# An antibody Fv against a Niastella SCP domain

The starting design was an antibody Fv set against an SCP domain-containing protein from Niastella, with its heavy chain mainly on the target's loops and its light chain along a helix.

Target sequence: MNDYRRKKGLPALSMNASINAEAQRHSENMAARRTSFSHNGFQGRIKRISSSLNGGIENAAENVAMGSTSAQDVVNGWLTSSMHKRNIEGHYNLTGIGVAADKKGVLYFTQIFVAN

Starting design: VH: DVQLQESGPSLVKPSQTLSLTCSVTGDSISRRYWSWIRKFPGNRLEYMGYVYNRRSIYYNPSLKSRISITRDTSKNQYYLDLNSVTTEDTATYYCANGGLRYWGQGTLVTVSA VL: DIVLTQSPATLSVTPGNSVSLSCRASQSVNDFLHWYQQKSHESPRLLIKYVDLRLSGIPSRFSGSGSGTDFTLSINSVETEDFGMYFCQQRISRPKTFGGGTKLEIK

The two are predicted to dock like this:
Amino acid sequence: MNDYRRKKGLPALSMNASINAEAQRHSENMAARRTSFSHNGFQGRIKRISSSLNGGIENAAENVAMGSTSAQDVVNGWLTSSMHKRNIEGHYNLTGIGVAADKKGVLYFTQIFVAN
Amino acid sequence: DVQLQESGPSLVKPSQTLSLTCSVTGDSISRRYWSWIRKFPGNRLEYMGYVYNRRSIYYNPSLKSRISITRDTSKNQYYLDLNSVTTEDTATYYCANGGLRYWGQGTLVTVSA
Amino acid sequence: DIVLTQSPATLSVTPGNSVSLSCRASQSVNDFLHWYQQKSHESPRLLIKYVDLRLSGIPSRFSGSGSGTDFTLSINSVETEDFGMYFCQQRISRPKTFGGGTKLEIK
């Protein structure tokens, strides 16, 4: 992710523990079918992240994927979608990533982007 | 902890550039997004824009040809420049963090001949 | 730009009574709607973010509700310290926009 942003002249994203926890939980919920493959609950995730970050957040976005076998494949797939690419190229400085496998081994990825 | 303080002239003549400084204490400005907001007479608030660094800057389209927001991390300050001002730019100017949780006290700038 | 319309423009209330302040958006802002208080000669103060999340130190008599395009700030048993301006703000799209404000004043 940061190599692509560097090529575009954008600031690198720093991993954040609270954002990671929220991204991981969403991936686990999708993999366990506790929620659909979607952005369901995004506002709640952002509310909790905002509460954990001193001063709140300016903006946030989220990308999800399923079925890919590697992180690079996920990023490449997102870069072919205008909506997901817009999030990757957005004005953010913090990020978090989650991944979970369902019972069949299908991977569910979540990446959350935050500007604080 | 985080404190912001606006400084700059309180009177600017039409056609000149309005220049303000926000001094930040209690955090490094390099770690956050920072904003400028103004409040016109009559209580209308306008979000003017933000800066993170040279590549992550936003200007409200209503101001985009006239506004510049910059920063100096060594001084822990960021700046507003608004060029070609008119009397309609008379307002109280606030600096704030990206999340709009921490605000400066505000500084009234009057544009008048 | 998303327009936020606040009503009423002025609301006169006797301390101890409860009030509701309305904010309507020209298009859906989902739950990205925030409330600020501004007293005379002070900076805006963030009260509630994401519709209903009170910031630490904000009295429980303040509450927020709504979704999409229609939002309400409720103040149960208004106290004399509550008089001032109240603004809503959306953060779903740029530019971030504020409502025109509601002035809460003593009846």
């Amino acid at each position: 992710m940061n190599d692509y942003r560097r090529k575009k002249g954008l600031p690198a994203l720093s991993m954040n523990a609270s954002i990671n926890a929220e991204a991981q939980r969403h991936s686990e919920n999708m993999a366990a079918r506790r929620t659909s493959f979607s952005h369901n609950g995004f506002q709640g995730r952002i509310k909790r992240i905002s509460s954990s970050l001193n001063g709140g957040i300016e903006n946030a976005a989220e990308n999800v994927a399923m079925g890919s076998t590697s992180a690079q494949d996920v990023v490449n797939g997102w870069l072919t979608s205008s909506m997901h690419k817009r999030n990757i190229e957005g004005h953010y400085n913090l990020t978090g990533i989650g991944v979970a496998a369902d019972k069949k081994g299908v991977l569910y990825f979540t990446q959350i982007f935050v500007a604080n | 902890d985080v404190q912001l303080q606006e400084s700059g002239p309180s009177l600017v003549k039409p056609s000149q550039t309005l220049s303000l400084t926000c001094s930040v204490t209690g955090d490094s400005i390099s770690r956050r997004y920072w904003s400028w907001i103004r409040k016109f007479p009559g209580n209308r608030l306008e979000y003017m824009g933000y800066v993170y660094n040279r590549r992550s800057i936003y200007y409200n389209p209503s101001l985009k040809s006239r506004i510049s927001i910059t920063r100096d991390t060594s001084k822990n300050q960021y700046y507003l420049d608004l060029n070609s001002v008119t009397t309609e730019d008379t307002a109280t100017y606030y600096c704030a963090n990206g999340g709009l949780r921490y605000w400066g006290q505000g500084t009234l700038v009057t544009v008048s001949a | 730009d998303i327009v936020l319309t606040q009503s009423p423009a002025t609301l006169s209330v006797t301390p101890g009574n409860s009030v509701s302040l309305s904010c309507r958006a020209s298009q859906s802002v989902n739950d990205f709607l925030h409330w600020y208080q501004q007293k005379s000669h002070e900076s805006p103060r963030l009260l509630i973010k994401y519709v209903d999340l009170r910031l630490s130190g904000i009295p429980s008599r303040f509450s927020g509700s709504g979704s999409g395009t229609d939002f309400t700030l409720s103040i149960n048993s208004v106290e004399t310290e509550d008089f001032g301006m109240y603004f809503c703000q959306q953060r779903i799209s740029r530019p971030k926009t504020f409502g025109g404000g509601t002035k809460l004043e003593i009846k």

Binder residues are marked heavy or light and numbered sequentially along each chain; all others belong to the target. Heavy Tyr33 lay against His91, Tyr92, Asn93 and Ala115, while the light chain followed the helix from Phe42 to Ser50. Between these patches, light Arg94 and Lys96 formed salt bridges with Glu58.

All structures here were predicted, and every binding change came from a computational model's assessment of them, not from measurement.

## Around Pro11, His91 and Asn93

The first mutant, heavy R31V with heavy Y52K, ranked far lower than the start. Heavy Arg31 had hydrogen-bonded to Asn93 through its backbone, and heavy Tyr52 had covered Pro11 and Asn93. Lysine may have been a poor substitute for that ring, but the model could not place the mutant reliably.

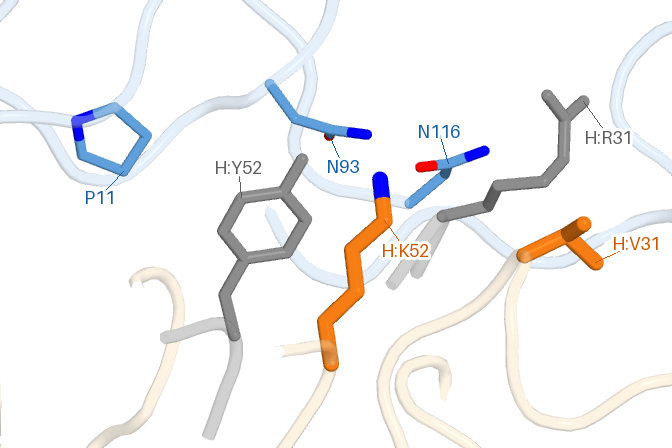
Heavy R31V and Y52K near Pro11, Asn93 and Asn116, with old side chains gray, new ones orange and target residues blue. In every panel, a dashed line is a polar contact in that particular model; a bond that most other predictions lack is treated as absent in the text.

Heavy Y33L with light K96Y was predicted to weaken binding sharply. No dependable complex emerged. The pair removed both the ring beside His91 and Tyr92 and a charge facing Glu58, so either loss could have mattered.

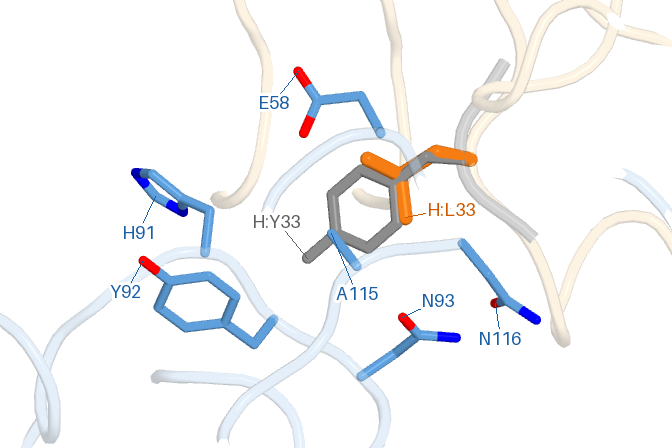
Heavy Y33L beside His91, Tyr92, Asn93 and Ala115.

For heavy Y33R with light F32S, the predicted effect was strongly negative. Light Phe32 had rested against Phe42 and Gln43, so each chain gave up an aromatic contact. That was a plausible cause, though the mutant's position was too uncertain to inspect.

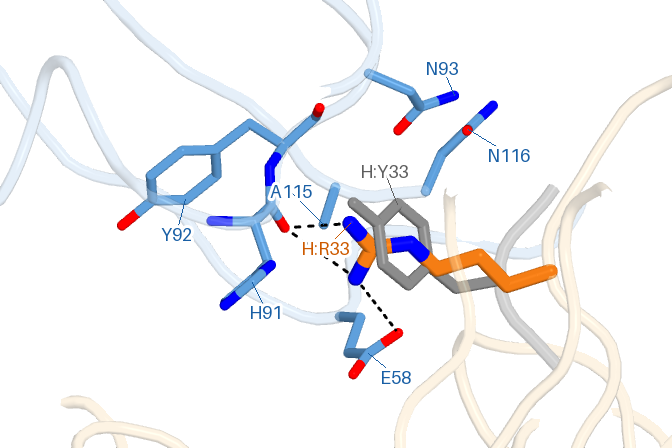
Heavy Y33R beside His91, Tyr92, Asn93 and Ala115.

## Around Gly55 and Glu58

Heavy N97M with light K96T lowered predicted affinity. Methionine still touched Gly55 but lacked asparagine's hydrogen bond to its backbone. The short threonine lost Glu58, and the salt bridge from light Arg94 disappeared too. New hydrogen bonds to Glu58 from heavy Tyr47 and Gly99 apparently did not compensate.

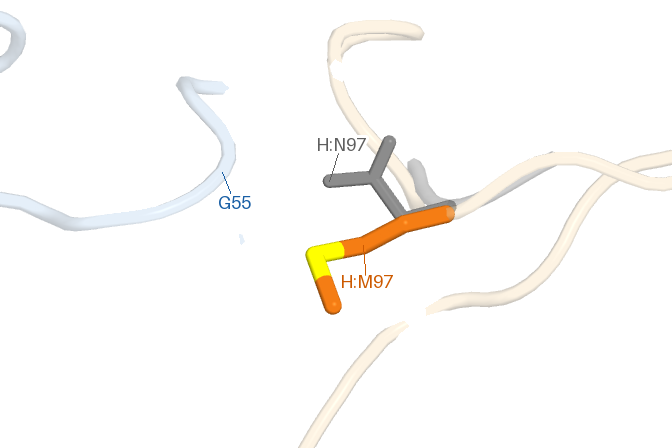
Heavy N97M beside Gly55.

With heavy Y50H, heavy N53T and light K96Y, the modelled interface deteriorated badly. The histidine kept contact with Glu58 but lost tyrosine's hold on His91, which also slipped from heavy Tyr33. The threonine settled against Pro11, and light Tyr96 replaced the Glu58 salt bridge with hydrogen bonds. Neutral bonds may have been inadequate there, although the losses at His91 offered another explanation.

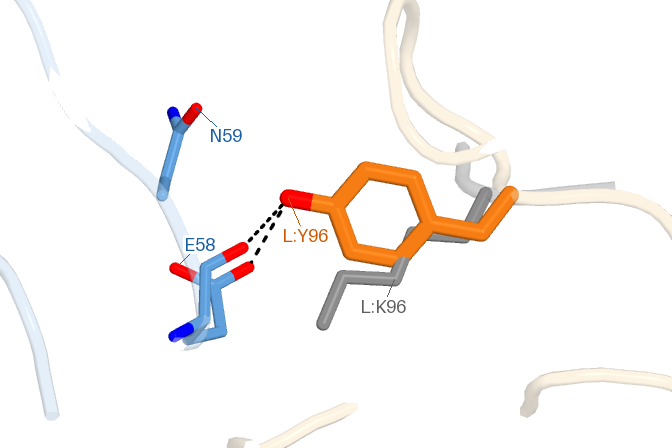
Light K96Y beside Glu58 and Asn59.

Heavy G98F with heavy R101H ranked lower. Where glycine had only grazed the target, phenylalanine reached Glu58, Asn59, Ala115 and Asn116; the histidine touched Gly56 as well as Gly55. However, heavy Arg32 and Tyr33 lost hydrogen bonds to the backbones of Asn54 and His91. The added bulk may have displaced its neighbours, despite a new salt bridge from light Asp31 to Lys47.

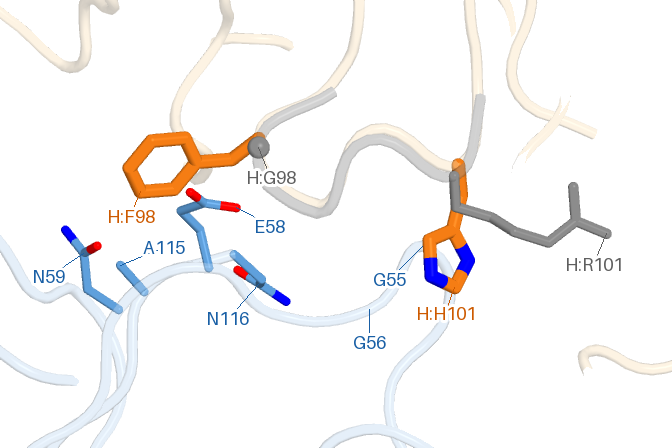
Heavy G98F and R101H among Gly55, Gly56, Glu58, Asn59 and Asn116.

Predicted affinity was much lower for heavy R55E, light R94E and light K96R together. Heavy Arg55 had lain against Gly9, and both light residues had paired with Glu58. Glutamate at light 94 would be expected to repel that acid, but there was no trustworthy structure to check.

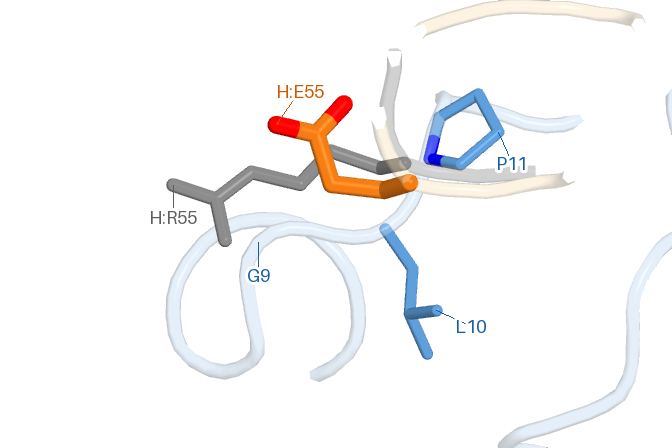
Heavy R55E near Gly9, Leu10 and Pro11.

Light D52E with light R94Q left predicted binding about the same. The longer acid preserved the salt bridge to Lys47, and glutamine traded arginine's salt bridge with Glu58 for a hydrogen bond. Elsewhere, light Asp31 paired with Lys47 and light Phe32 left Phe42. A positive charge at light 94 therefore seemed dispensable.

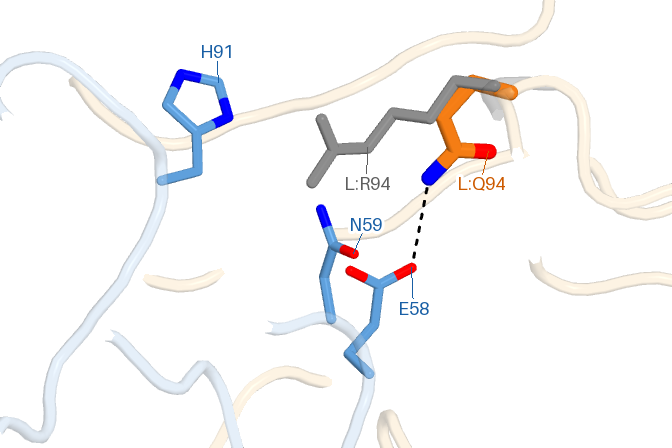
Light R94Q near Glu58, Asn59 and His91.

Heavy Y52Q with light R94K was predicted to weaken binding. Glutamine did not maintain the ring's contacts with Pro11 and Asn93, while lysine merely brushed Glu58 and Asn59. Keeping the charge had not kept the salt bridge, though either mutation could have caused the decline.

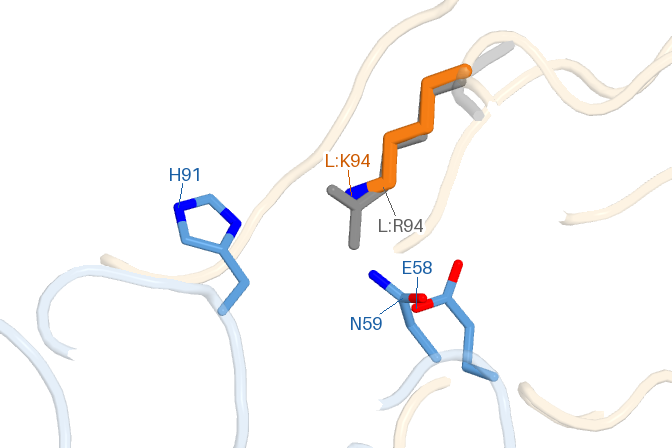
Light R94K near Glu58, Asn59 and His91.

## The Ser50 helix and the loops beside it

Light K49Y with light R94G ranked far lower. Light Lys49, a framework residue, had hydrogen-bonded to the side chain and backbone of Ser50, and glycine left no side chain to meet Glu58. Both anchors were probably disturbed, but the model found no convincing arrangement.

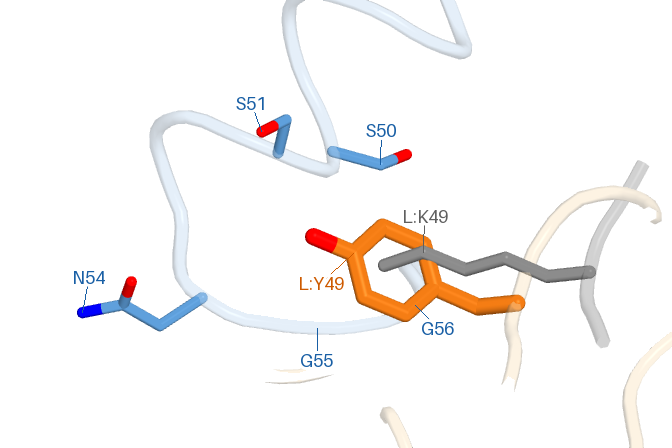
Light K49Y near Ser50, Ser51 and Asn54.

Heavy Y33F with heavy N53S was predicted to strengthen binding, and this mutant became the current lead. Phenylalanine gave up the hydrogen bonds to the His91 and Tyr92 backbone, yet kept the ring contacts and the backbone bond to Asn116, against which it now also rested. Serine, like asparagine, only skimmed Pro11. The site appeared to value the ring over its hydroxyl, although neither mutation was tested alone.

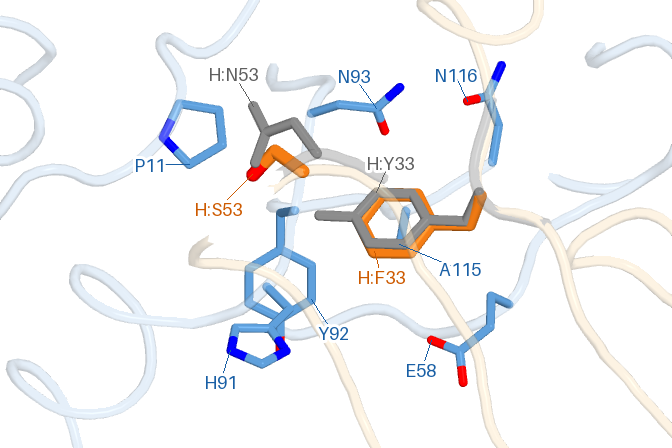
Heavy Y33F and N53S with Pro11, His91, Tyr92, Asn93 and Asn116.

Against that lead, heavy S53I, heavy R101V and light R91W had a negative predicted effect. Isoleucine met Pro11 more fully, and valine kept the Gly55 contact. Tryptophan spread over Ile46, Ile57, Glu58 and Asn59 but lost arginine's hydrogen bond to the Ile57 backbone. Hydrogen bonds from light Lys49 to Ser50 and heavy Tyr102 to Asn54 also vanished, suggesting that extra nonpolar contact had cost polar fit.

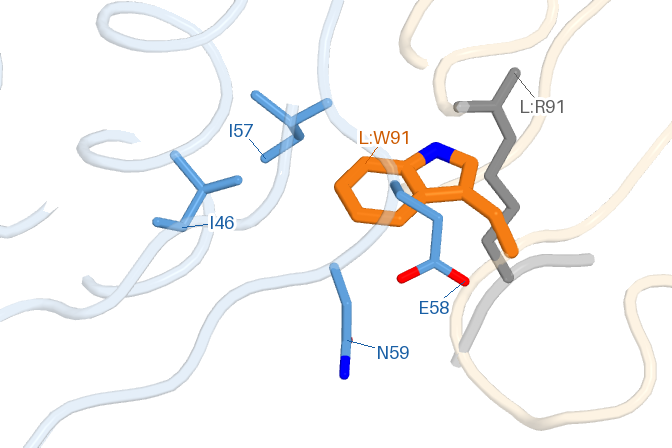
Light R91W among Ile46, Ile57, Glu58 and Asn59.

The modelled interface deteriorated severely with heavy G99R, light K49Y and light L53R. Heavy Gly99 had sat just off residues 55 to 58, perhaps with little room for arginine. Light Leu53 had touched Lys47, where a positive charge could be repelled, and the lysine serving Ser50 was again removed. Without a reliable placement, these remained conjectures.

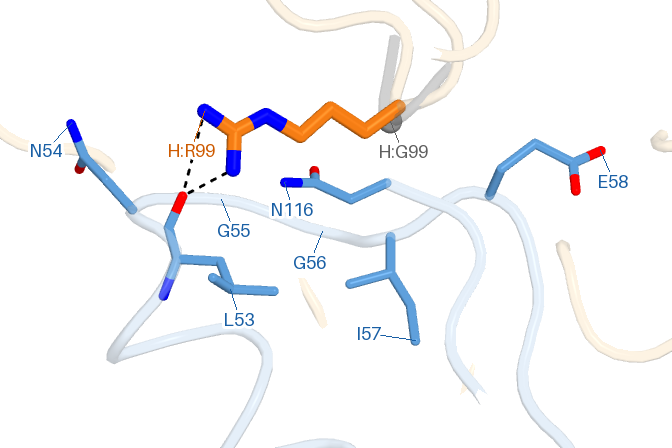
Heavy G99R near Asn54, Gly55, Gly56, Ile57 and Glu58.

## Gln43, Glu58 and the heavy-chain rim

Light D31S, R94Y and K96R together raised predicted affinity and were carried forward in the current lead. Serine hydrogen-bonded to Gln43, which aspartate had hardly reached. Tyrosine replaced a salt bridge to Glu58 with a hydrogen bond and leaned on Asn59. Arginine kept lysine's salt bridge and added bonds to the Glu58 backbone and Asn59, as its broad guanidinium group allows.

Heavy Phe33, heavy Tyr47 and light Arg91 also gained interactions with Glu58. This richer network plausibly helped, but no single mutation could be credited. K96R had earlier appeared in a much lower-ranked mutant alongside light R94E, so its partners likely mattered.

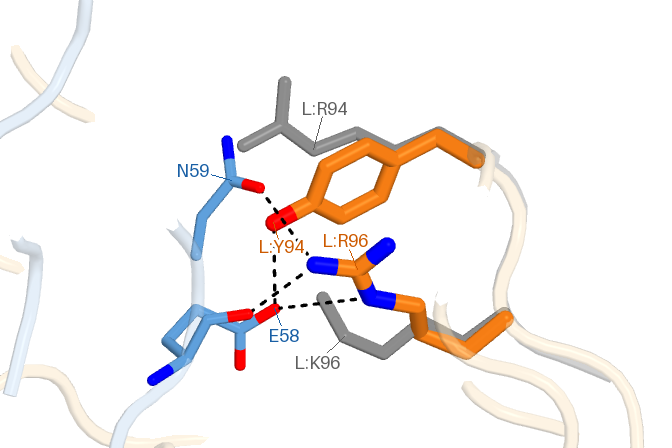
Light R94Y and K96R beside Glu58 and Asn59.

Heavy R31E with light R91V ranked about level with the current lead. The bond from heavy 31 to Asn93 survived the charge reversal, consistent with its use of the binder's backbone. Valine lost arginine's interactions with Ile57 and Glu58, and the contacts did not explain why that cost so little.

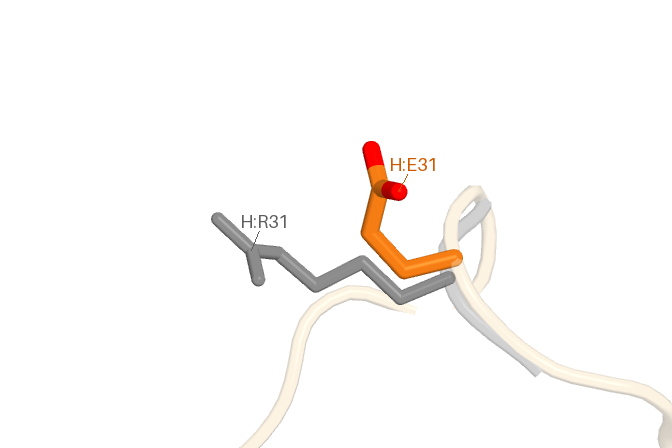
Heavy R31E, with no target residue close enough to be drawn.

Combining heavy R31E with light N30G and L55E had little predicted effect. The Asn93 bond persisted. Glycine largely gave up asparagine's contact with Gln43, but light Ser31 drew closer to that residue, perhaps compensating. Light 55 had no lasting contact before or after.

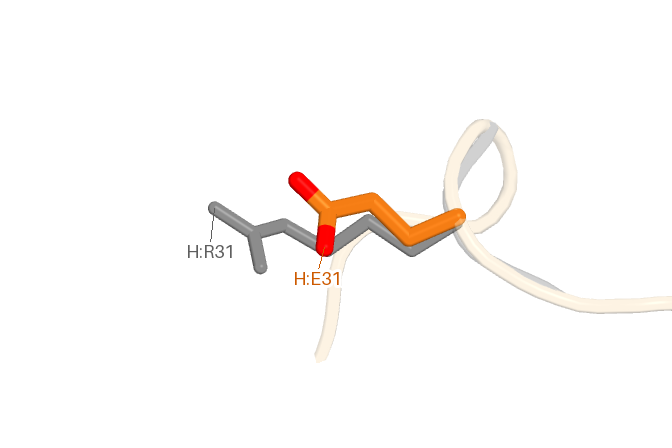
Heavy R31E in this triple mutant, with no target residue near enough to show.

Predicted affinity was essentially unchanged by light S31Y with light F32L. Tyrosine lay against Gln43 without serine's hydrogen bonds, and leucine lost the ring's contacts with Phe42 and Gln43. The new ring may have partly replaced the old one, or this edge may simply have been tolerant.

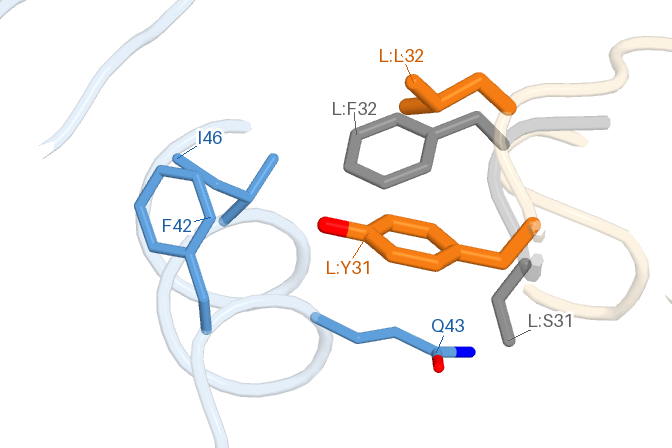
Light S31Y and F32L near Phe42, Gln43 and Ile46.

Heavy S28L with heavy R31E also ranked about the same. Heavy 28 stayed off the target, and heavy 31 kept its backbone bond to Asn93. Nearby, heavy Arg32 exchanged its hydrogen bond to Asn54 for contact with Asn116.

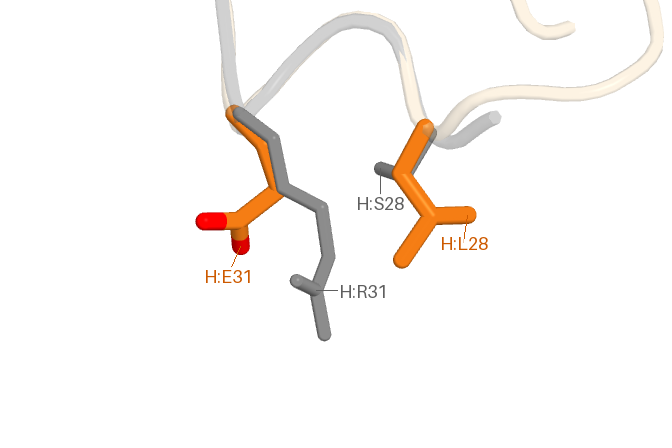
Heavy S28L and R31E, with no target residue close enough to be drawn.

## What the target wants from a binder

The best design carried heavy Y33F and N53S with light D31S, R94Y and K96R. It ranked far higher than the start, though its predicted interface was only moderately confident.

Final design: VH: DVQLQESGPSLVKPSQTLSLTCSVTGDSISRRFWSWIRKFPGNRLEYMGYVYSRRSIYYNPSLKSRISITRDTSKNQYYLDLNSVTTEDTATYYCANGGLRYWGQGTLVTVSA VL: DIVLTQSPATLSVTPGNSVSLSCRASQSVNSFLHWYQQKSHESPRLLIKYVDLRLSGIPSRFSGSGSGTDFTLSINSVETEDFGMYFCQQRISYPRTFGGGTKLEIK

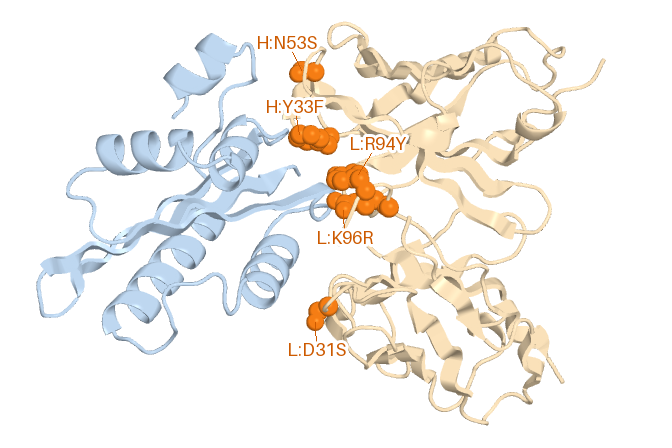
The final complex, with the target pale blue, the binder pale orange and side chains differing from the start as orange spheres.

The predictions favored aromatic rings on the target's loops: phenylalanine at heavy 33 against His91, Tyr92 and Asn93, and tyrosines at heavy 50 and 52 beside His91 and Pro11. At Glu58 and Asn59, they favored arginine at light 96 with a hydrogen-bonding partner such as tyrosine at light 94. Along the helix, they supported lysine at light 49 for Ser50 and an acid at light 52 for Lys47. Heavy 28 and 31 and the light-chain edge near Gln43 appeared more permissive.

The predictions argued against nonaromatic residues at heavy 33 or 52, bulk at heavy Gly98 or Gly99, an uncharged light 96, and an acid or glycine at light 94. Each warning came from combined mutations and so remained an inference. Across these mutants, added bulk tended to rank lower when it came at the expense of existing hydrogen bonds.